# Fitting an antibody Fv to an acidic site on a Pithovirus protein

A surface rich in carboxylates poses a chemical problem: covering these groups strips away their water, and a binder must compensate while also fitting the nonpolar side chains between them. The target here, a Pithovirus protein annotated as a phage protein, presented such a surface across its helices and strands.

Target sequence: MNVYVVISESIKFETSVDVYYNYDDAFKEAKDQMLMEIDRVYGKDSHDDNGVEFQEYSNLLYDDGSISVQYMTIEIIEKEVR

Starting Fv: VH: DVQLQESGPSLVKPSQTLSLTCSVTGDSISRRQWSWIRKFPGNRLEYMGYVTTSGSAYYNPSLKSRISITRDTSKNQYYLDLNSVTTEDTATYYCANRQLYYWGQGTLVTVSA VL: DIVLTQSPATLSVTPGNSVSLSCRASQSIVRSLHWYQQKSHESPRLLIKYAYRSESGIPSRFRGRGRGTRFRLSINSVETEDFGMYFCQQRMIPSVTFGGGTKLEIK

Predicted complex (target, then binder):
Amino acid sequence: MNVYVVISESIKFETSVDVYYNYDDAFKEAKDQMLMEIDRVYGKDSHDDNGVEFQEYSNLLYDDGSISVQYMTIEIIEKEVR
Amino acid sequence: DVQLQESGPSLVKPSQTLSLTCSVTGDSISRRQWSWIRKFPGNRLEYMGYVTTSGSAYYNPSLKSRISITRDTSKNQYYLDLNSVTTEDTATYYCANRQLYYWGQGTLVTVSA
Amino acid sequence: DIVLTQSPATLSVTPGNSVSLSCRASQSIVRSLHWYQQKSHESPRLLIKYAYRSESGIPSRFRGRGRGTRFRLSINSVETEDFGMYFCQQRMIPSVTFGGGTKLEIK
Repeated sequence: MNVYVVISESIKFETSVDVYYNYDDAFKEAKDQMLMEIDRVYGKDSHDDNGVEFQEYSNLLYDDGSISVQYMTIEIIEKEVR
Repeated sequence: DVQLQESGPSLVKPSQTLSLTCSVTGDSISRRQWSWIRKFPGNRLEYMGYVTTSGSAYYNPSLKSRISITRDTSKNQYYLDLNSVTTEDTATYYCANRQLYYWGQGTLVTVSA
Repeated sequence: DIVLTQSPATLSVTPGNSVSLSCRASQSIVRSLHWYQQKSHESPRLLIKYAYRSESGIPSRFRGRGRGTRFRLSINSVETEDFGMYFCQQRMIPSVTFGGGTKLEIK
């Protein structure tokens, strides 16, 4: 059985780890964290105001399973439960 | 299986515009983002910019006044235009995807009088 | 912008020995450090992404480590096909920069 682990780390070494049974839930969490980082850096609702450009980042996250935006790295890692 | 191939002139005169084409096979360029990179003599790499799935572009600030990256989705090609070139723009030019995982072969462009 | 400093500039090694290449960032890039190999007359080839993650088809003798500002690429038991240029690259979107490279050559 495999699970999907969302790991994020900031440049200040603040780390979060979340575990999901399916990829779509993990991806949604990773995307939400990415968009929150964009809003934190550029101001509230920035991902909506520049939506086309910042939504392109979700395509990068989907393609790569990881993204580094501004001051944060977010990864989705598949792990086998043993 | 994504493949990229650069094409264009190998010699450009100073003050002219350097224009290159990247032809992509194995993927639709409308679904991904695509980059240009160059390598100078002496092995220094410089990221030039990218074009998005909507056709908008981001440019390295050092090139912003001279660079344009565009695309033609019907031909599955994207383009580099670098205006007002000097001999310091002599380099091998590469196209690649946005993440820089898939690279073309590279094309040497010499800027010389 | 984020400056990547690679050292040494040139590294001479006898095949079979192991080496470690250094890349240092001028500010934290967390884990967004990627390693490329470029042999003569070839395009750069991705080896390691996000400091640790080997790309498919890359021999296990290539190992990446580091976070923050200091990163290393290890090559255990160097083989003759490993000689060439090695570049580190960061992608803290929107920033993309490369290190100056390390030339790996036969001793």

Every structure and binding outcome described here was computed rather than measured. Numbering is sequential along each chain. Binder residues are marked VH or VL, and unmarked residues belong to the target.

In the starting model, VH lay against the helix bearing Glu56, Leu60, Asp63 and Asp64, while VL covered the strands around Glu9, Ser68 and Glu75. Each mutant was made from, and compared with, the best design so far, called the reference.

## VH Y58K and VL P94K

VH Tyr58 had no steady target contact, and VL Pro94 only grazed Tyr42 and Gln70. With both substitutions included, the mutant was predicted to outbind the starting design, and it became the reference.

VL Lys94 packed against Tyr42 and formed a salt bridge with Glu53, which VH Lys58 only brushed. Lysine plausibly suited this spot by offering methylene groups to the ring and a charge to the carboxylate, although neither substitution was tested alone.

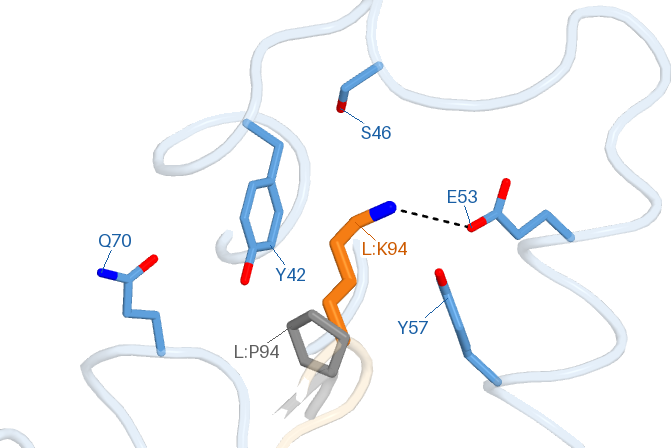
VL P94K is shown near Tyr42 and Glu53, with the old side chain gray, the new one orange and target residues blue. In every panel, a dashed line is a polar contact in that particular model; only those that persist from model to model count as bonds in the text.

## VH Y101F, VL I29G and VL R53S

VH Tyr101 hydrogen-bonded to Asp64, VL Ile29 grazed Thr73, and VL Arg53 bonded to Ser66 and paired with Glu75. The substitutions sharply lowered predicted affinity and were discarded.

The mutant could not be placed confidently on the target. Removing two polar partners, or loosening a loop with glycine, may have been responsible.

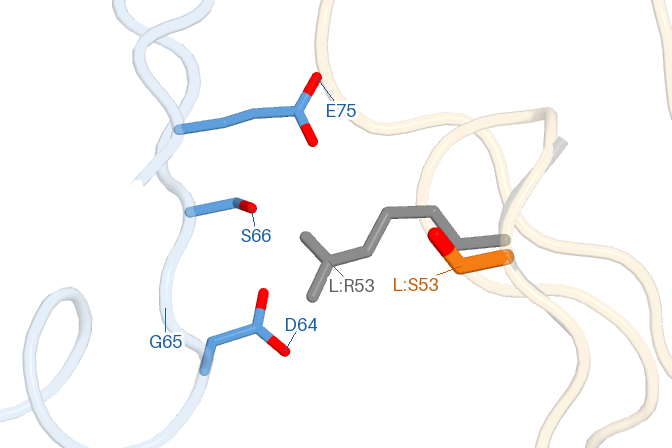
VL R53S is overlaid on the reference pose near Ser66 and Glu75.

## VH R32K, VH T53Q and VL Y50V

VH Arg32 paired with Asp63, and VH Thr53 hydrogen-bonded to Glu56. VL Tyr50 bonded to Asp64 and the Ser66 backbone and lay against Ile67 and Thr73. On this prediction, the substitutions would strengthen binding, and all three were kept.

VH Lys32 rested against Asp63, VH Gln53 grazed Glu56 and Asn59, and VL Val50 met Glu75. Several hydrogen bonds disappeared, so the contacts did not readily explain the gain.

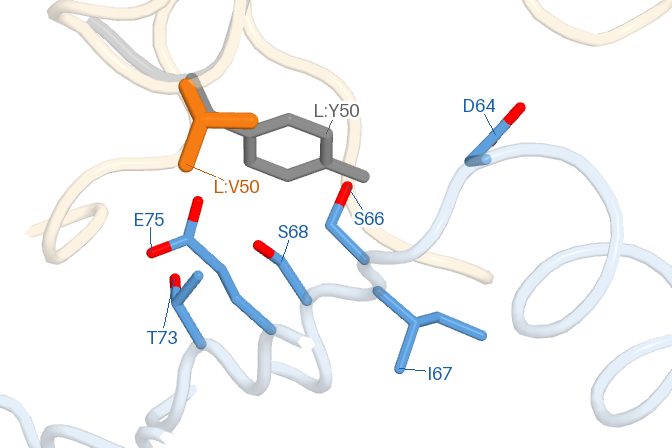
VL Y50V is shown with Asp64, Ser66 and Glu75.

## VH Q99R and VL R31F

VH Gln99 touched Leu60 and bonded to Asp64, while VL Arg31 bridged Glu9 and Glu75. With this pair included, the binder was expected to fall far below the reference, which was retained.

No reliable pose emerged. Phenylalanine cannot balance two carboxylates, a likely cost, though the longer VH Arg99 may also have interfered.

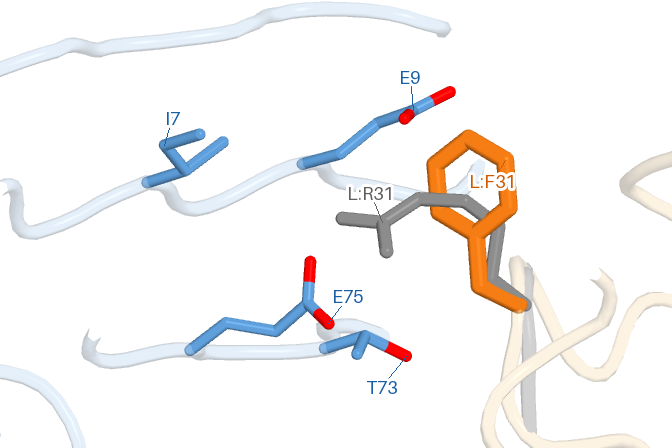
VL R31F is overlaid on the reference pose near Glu9 and Glu75.

## VH T52G and VH S56N

VH Thr52 hydrogen-bonded to Glu56, which VH Ser56 touched lightly. These substitutions raised computed affinity and were carried forward.

VH Gly52 scarcely reached Glu56, and VH Asn56 made no steady contact. However, VH Gln53 gained hydrogen bonds to Glu56 and Asn59, and VH Lys32 formed a salt bridge with Asp63. Removing a branched side chain may have let the loop settle against the helix.

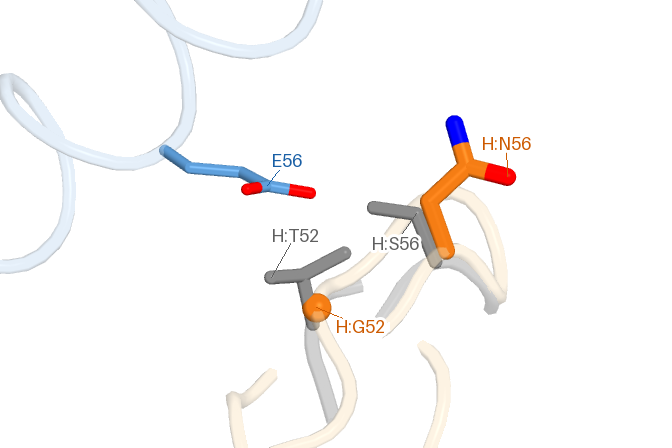
VH T52G and VH S56N are shown with Glu56.

## VH Q99V and VL M92N

VH Gln99 packed against Leu60 and Asp64, and VL Met92 against Ser68 and Gln70. On this prediction, binding would be about the same, so the reference stood.

VH Val99 kept Asp64 and VL Asn92 kept Ser68. VL Val30 gained contact with Ser10, perhaps helping to offset hydrogen bonds lost elsewhere.

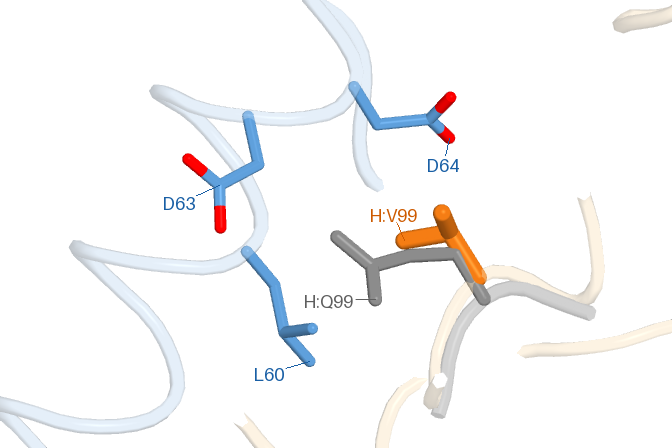
VH Q99V is shown with Leu60, Asp63 and Asp64.

## VH Q33K, VL R53D and VL I93W

VH Gln33 bonded to the Glu56 backbone, VL Arg53 paired with Glu75, and VL Ile93 nestled among Ile38, Tyr57, Ile67 and Val69. Carrying these substitutions, the mutant was predicted to underperform the reference badly and was dropped.

Its pose was unresolved. Aspartate would probably repel Glu75, and tryptophan might overfill the hydrophobic pocket, but their effects were not separated.

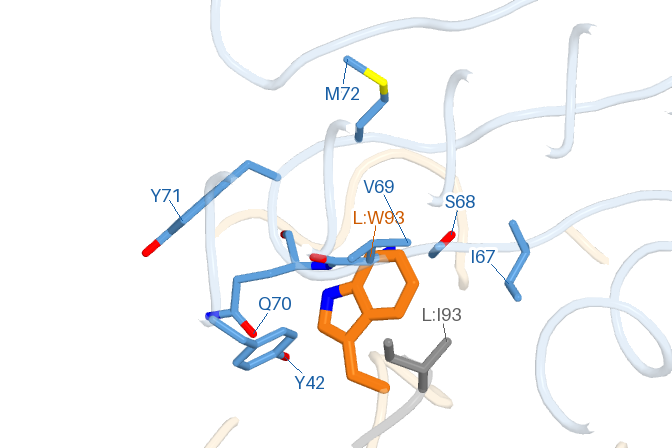
VL I93W is overlaid on the reference pose near Tyr42, Ile67 and Val69.

## VL V30H, VL R31H and VL M92H

VL Val30 touched Glu9, Ile11 and Thr73, VL Arg31 bridged Glu9 and Glu75, and VL Met92 lay against Ser68 and Gln70. The three histidines greatly reduced modelled affinity and were not kept.

No dependable complex was obtained. Histidine is bulkier than valine, shorter than arginine and mostly neutral, so both fit and charge pairing may have suffered.

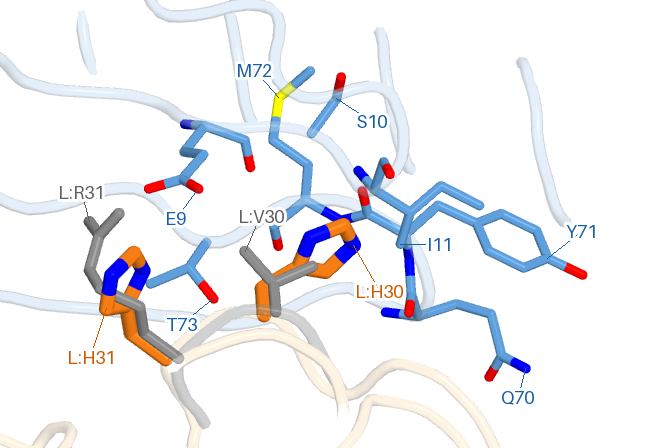
VL V30H and VL R31H are overlaid on the reference pose near Glu9, Ile11 and Thr73.

## VH K32V, VH Q99L and VL S32R

VH Lys32 paired with Asp63, VH Gln99 touched Leu60 and Asp64, and VL Ser32 hydrogen-bonded to Ser68. On this prediction, the substitutions would make binding far weaker, and they were rejected.

The binding geometry was uncertain. Valine removed a charge beside Asp63, and arginine may have been too large for the space that serine had occupied.

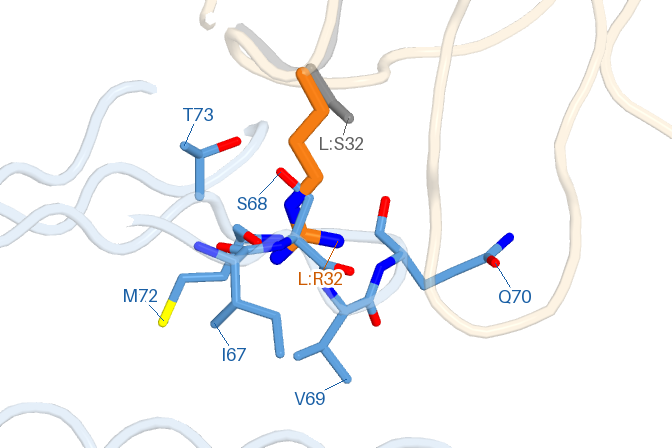
VL S32R is overlaid on the reference pose near Ser68 and Thr73.

## VH G52I and VL R53Y

VH Gly52 grazed Glu56, and VL Arg53 formed a salt bridge with Glu75. With both replaced, the binder was expected to trail far behind, so the reference stayed.

VL Tyr53 hydrogen-bonded to Glu75 and touched Ile77, but offered no charge. VH Ile52 pressed against Glu56, which gained other partners while losing bonds to the backbones of VH Gln53 and VH Ser54. The new contacts apparently did not repay those losses.

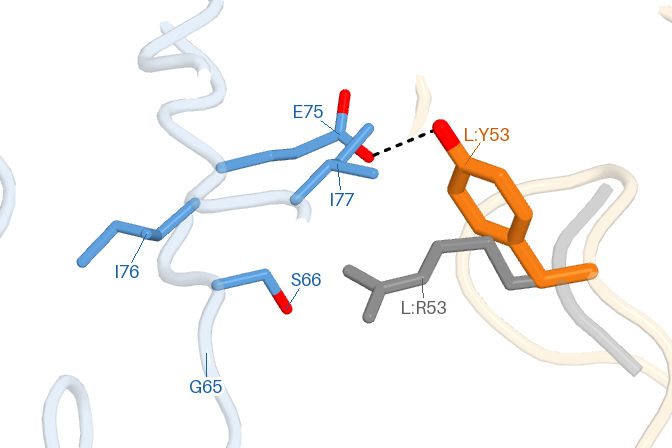
VL R53Y is shown with Glu75 and Ile77.

## VH K32G, VH Q53Y and VL K94L

VH Lys32 paired with Asp63, VH Gln53 bonded to Glu56 and Asn59, and VL Lys94 engaged Tyr42, Glu53 and Tyr57. These substitutions cut predicted affinity steeply and were set aside.

The model gave no trustworthy placement. Removing two lysines that faced carboxylates was a plausible cause, as was the added aromatic bulk.

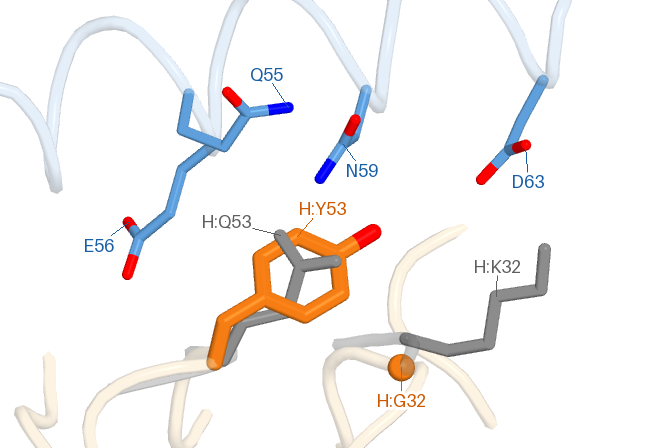
VH Q53Y and VH K32G are overlaid on the reference pose near Glu56, Asn59 and Asp63.

## VH G52L and VL V30A

VH Gly52 lightly touched Glu56, while VL Val30 packed against Glu9, Ile11 and Thr73. On this prediction, binding would be much weaker, and neither substitution was kept.

VL Ala30 packed only against Met72, VH Leu52 met Glu56, and VH Gln53 lost its bond to Asn59. Too little bulk at one position, too much at the other, or both could explain the result.

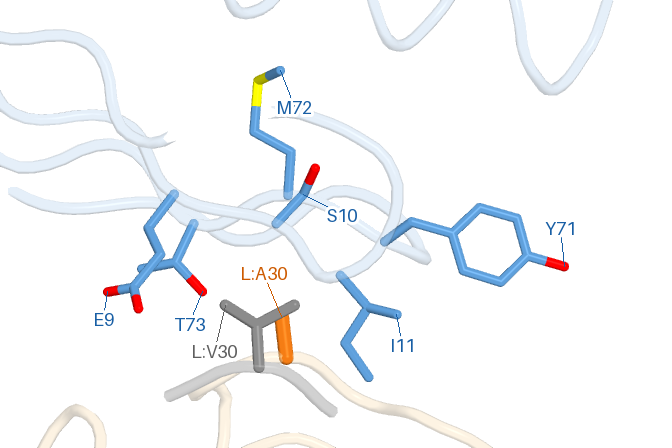
VL V30A is shown with Glu9, Ile11, Met72 and Thr73.

## VH R31S, VH Q99V and VL E55L

VH Arg31 and VL Glu55 lacked steady target contacts, whereas VH Gln99 touched Leu60 and Asp64. With all three substitutions, the mutant was predicted to outbind the reference and replaced it.

VH Val99 packed against Asp64, while the other two still made no steady contact. VH Lys32 lost its salt bridge, and VH Gln53 and VH Tyr101 each lost a hydrogen bond. Because VH Q99V had earlier appeared in a neutral mutant, its new companions may have mattered, but the contacts did not show how.

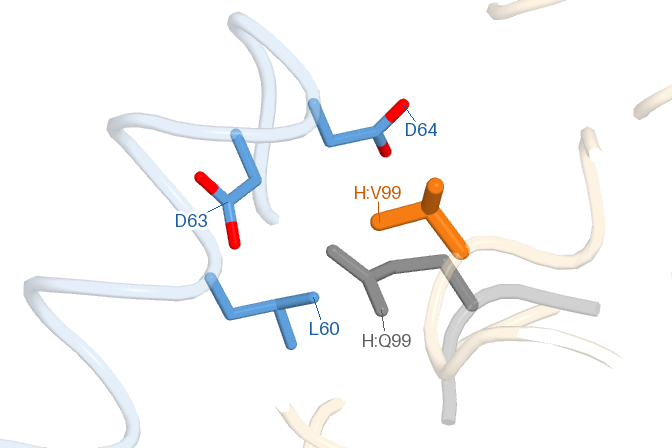
VH Q99V is shown beside Leu60 and Asp64.

## VH N56K and VL R31H

VH Asn56 had no steady partner, while VL Arg31 bridged Glu9 and Glu75 and contacted Thr73. The pair lowered computed affinity and was discarded.

VH Lys56 gained a salt bridge with Asp49, but VL His31 held the two glutamates by hydrogen bonds instead of salt bridges. One new ion pair probably could not replace two.

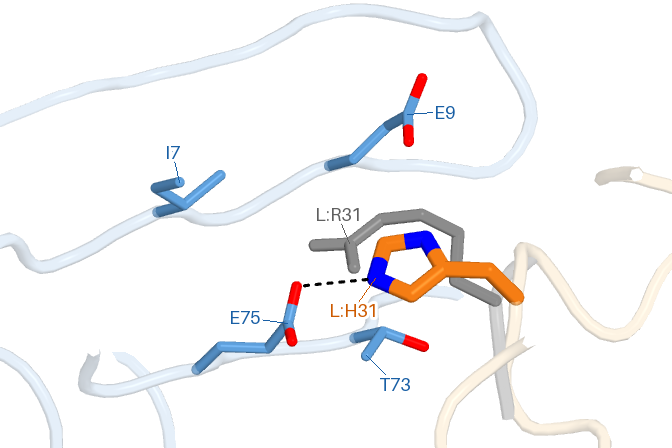
VL R31H is shown with Glu9, Thr73 and Glu75.

## VH L100T, VH Y101K and VL Y52R

In the reference, VH Leu100, VH Tyr101 and VL Tyr52 made no steady target contact. On this prediction, the substitutions would make binding stronger, and they were adopted.

The new residues made no steady contact either, leaving the gain unexplained by direct interactions. Two added positive charges may have attracted the acidic target from a distance.

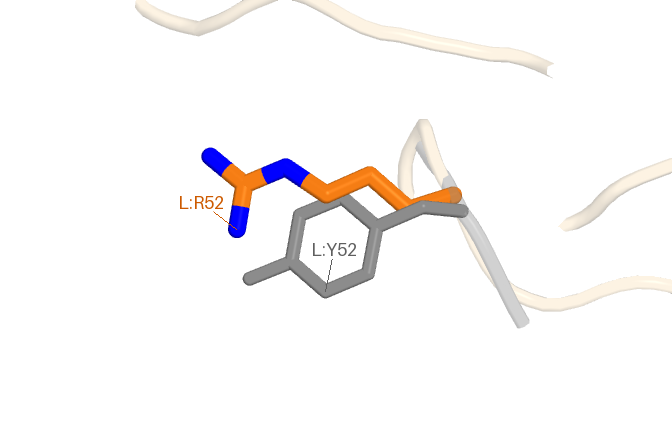
VL Y52R is shown with no target residue close enough to draw.

## VL K49N and VL M92H

VL Lys49, a framework residue, held Asp64 through a salt bridge and a hydrogen bond to its backbone. VL Met92 touched Ser68 and Gln70. With these substitutions, the binder was expected to underperform the reference, and they were dropped.

VL His92 retained both partners, whereas VL Asn49 merely brushed Asp64 and Ser66. The lost grip on Asp64 was the likelier cause.

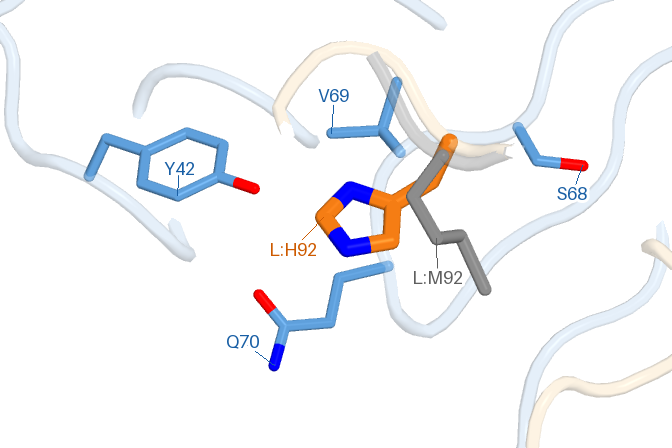
VL M92H is shown with Ser68 and Gln70.

## VL V50Y and VL K94T

VL Val50 rested against Glu75, and VL Lys94 against Tyr42. The substitutions lowered predicted affinity, leaving the reference in place.

VL Tyr50 regained its bonds to Asp64 and Ser66, but VL Thr94 only skimmed Tyr42 and Gln70, and VL Val30 and VL Arg31 lost contacts along Tyr71 to Thr73. Tyrosine may have displaced that neighboring loop, or the lysine's reach and charge may have been missed.

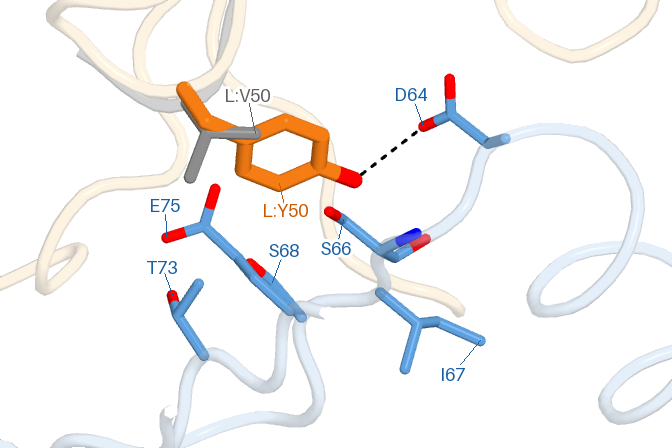
VL V50Y is shown with Asp64, Ser66, Thr73 and Glu75.

## The resulting design

The best design was the mutant that added VH L100T, VH Y101K and VL Y52R. It also carried R31S, R32K, T52G, T53Q, S56N, Y58K and Q99V in VH, and Y50V, E55L and P94K in VL. It was predicted to bind far better than the start, with a confidently modelled interface.

Final Fv: VH: DVQLQESGPSLVKPSQTLSLTCSVTGDSISSKQWSWIRKFPGNRLEYMGYVGQSGNAKYNPSLKSRISITRDTSKNQYYLDLNSVTTEDTATYYCANRVTKYWGQGTLVTVSA VL: DIVLTQSPATLSVTPGNSVSLSCRASQSIVRSLHWYQQKSHESPRLLIKVARRSLSGIPSRFRGRGRGTRFRLSINSVETEDFGMYFCQQRMIKSVTFGGGTKLEIK

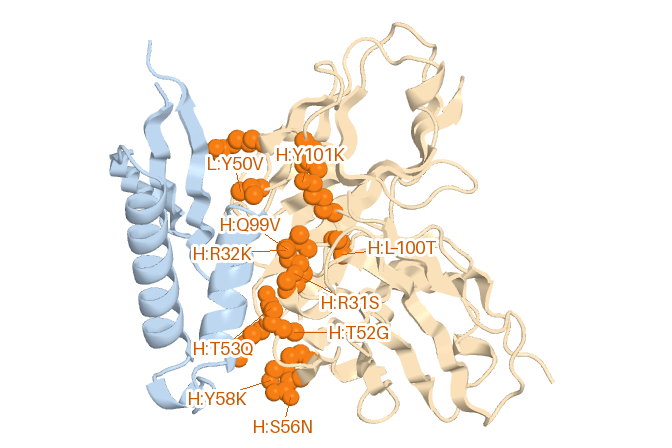
The final complex is shown with the target pale blue, the binder pale orange and the substituted side chains as orange spheres.

## What the target wants from a binder

Because substitutions came in groups, preferences at single positions remained inferences. The predictions favored long cationic side chains facing carboxylates: VL Arg31 at Glu9 and Glu75, VL Arg53 at Glu75, and VL Lys49 at Asp64. VL Arg67 and VL Arg91, never varied, added salt bridges to Glu9 and Asp64, respectively.

Between the charges, the models favored moderate nonpolar bulk, with VL Val30 near Ile11, VL Val50 beside Glu75 and VL Ile93 in the hydrophobic pocket, along with VL Lys94 against Tyr42. They preferred small residues at VL Ser32 and VH Gly52, the latter apparently letting its loop's backbone bond to Glu56.

The predictions disfavored mutants that neutralized or reversed the VL charges, shrank VL Val30, or put large side chains into these close-fitting positions, even when new contacts appeared in exchange.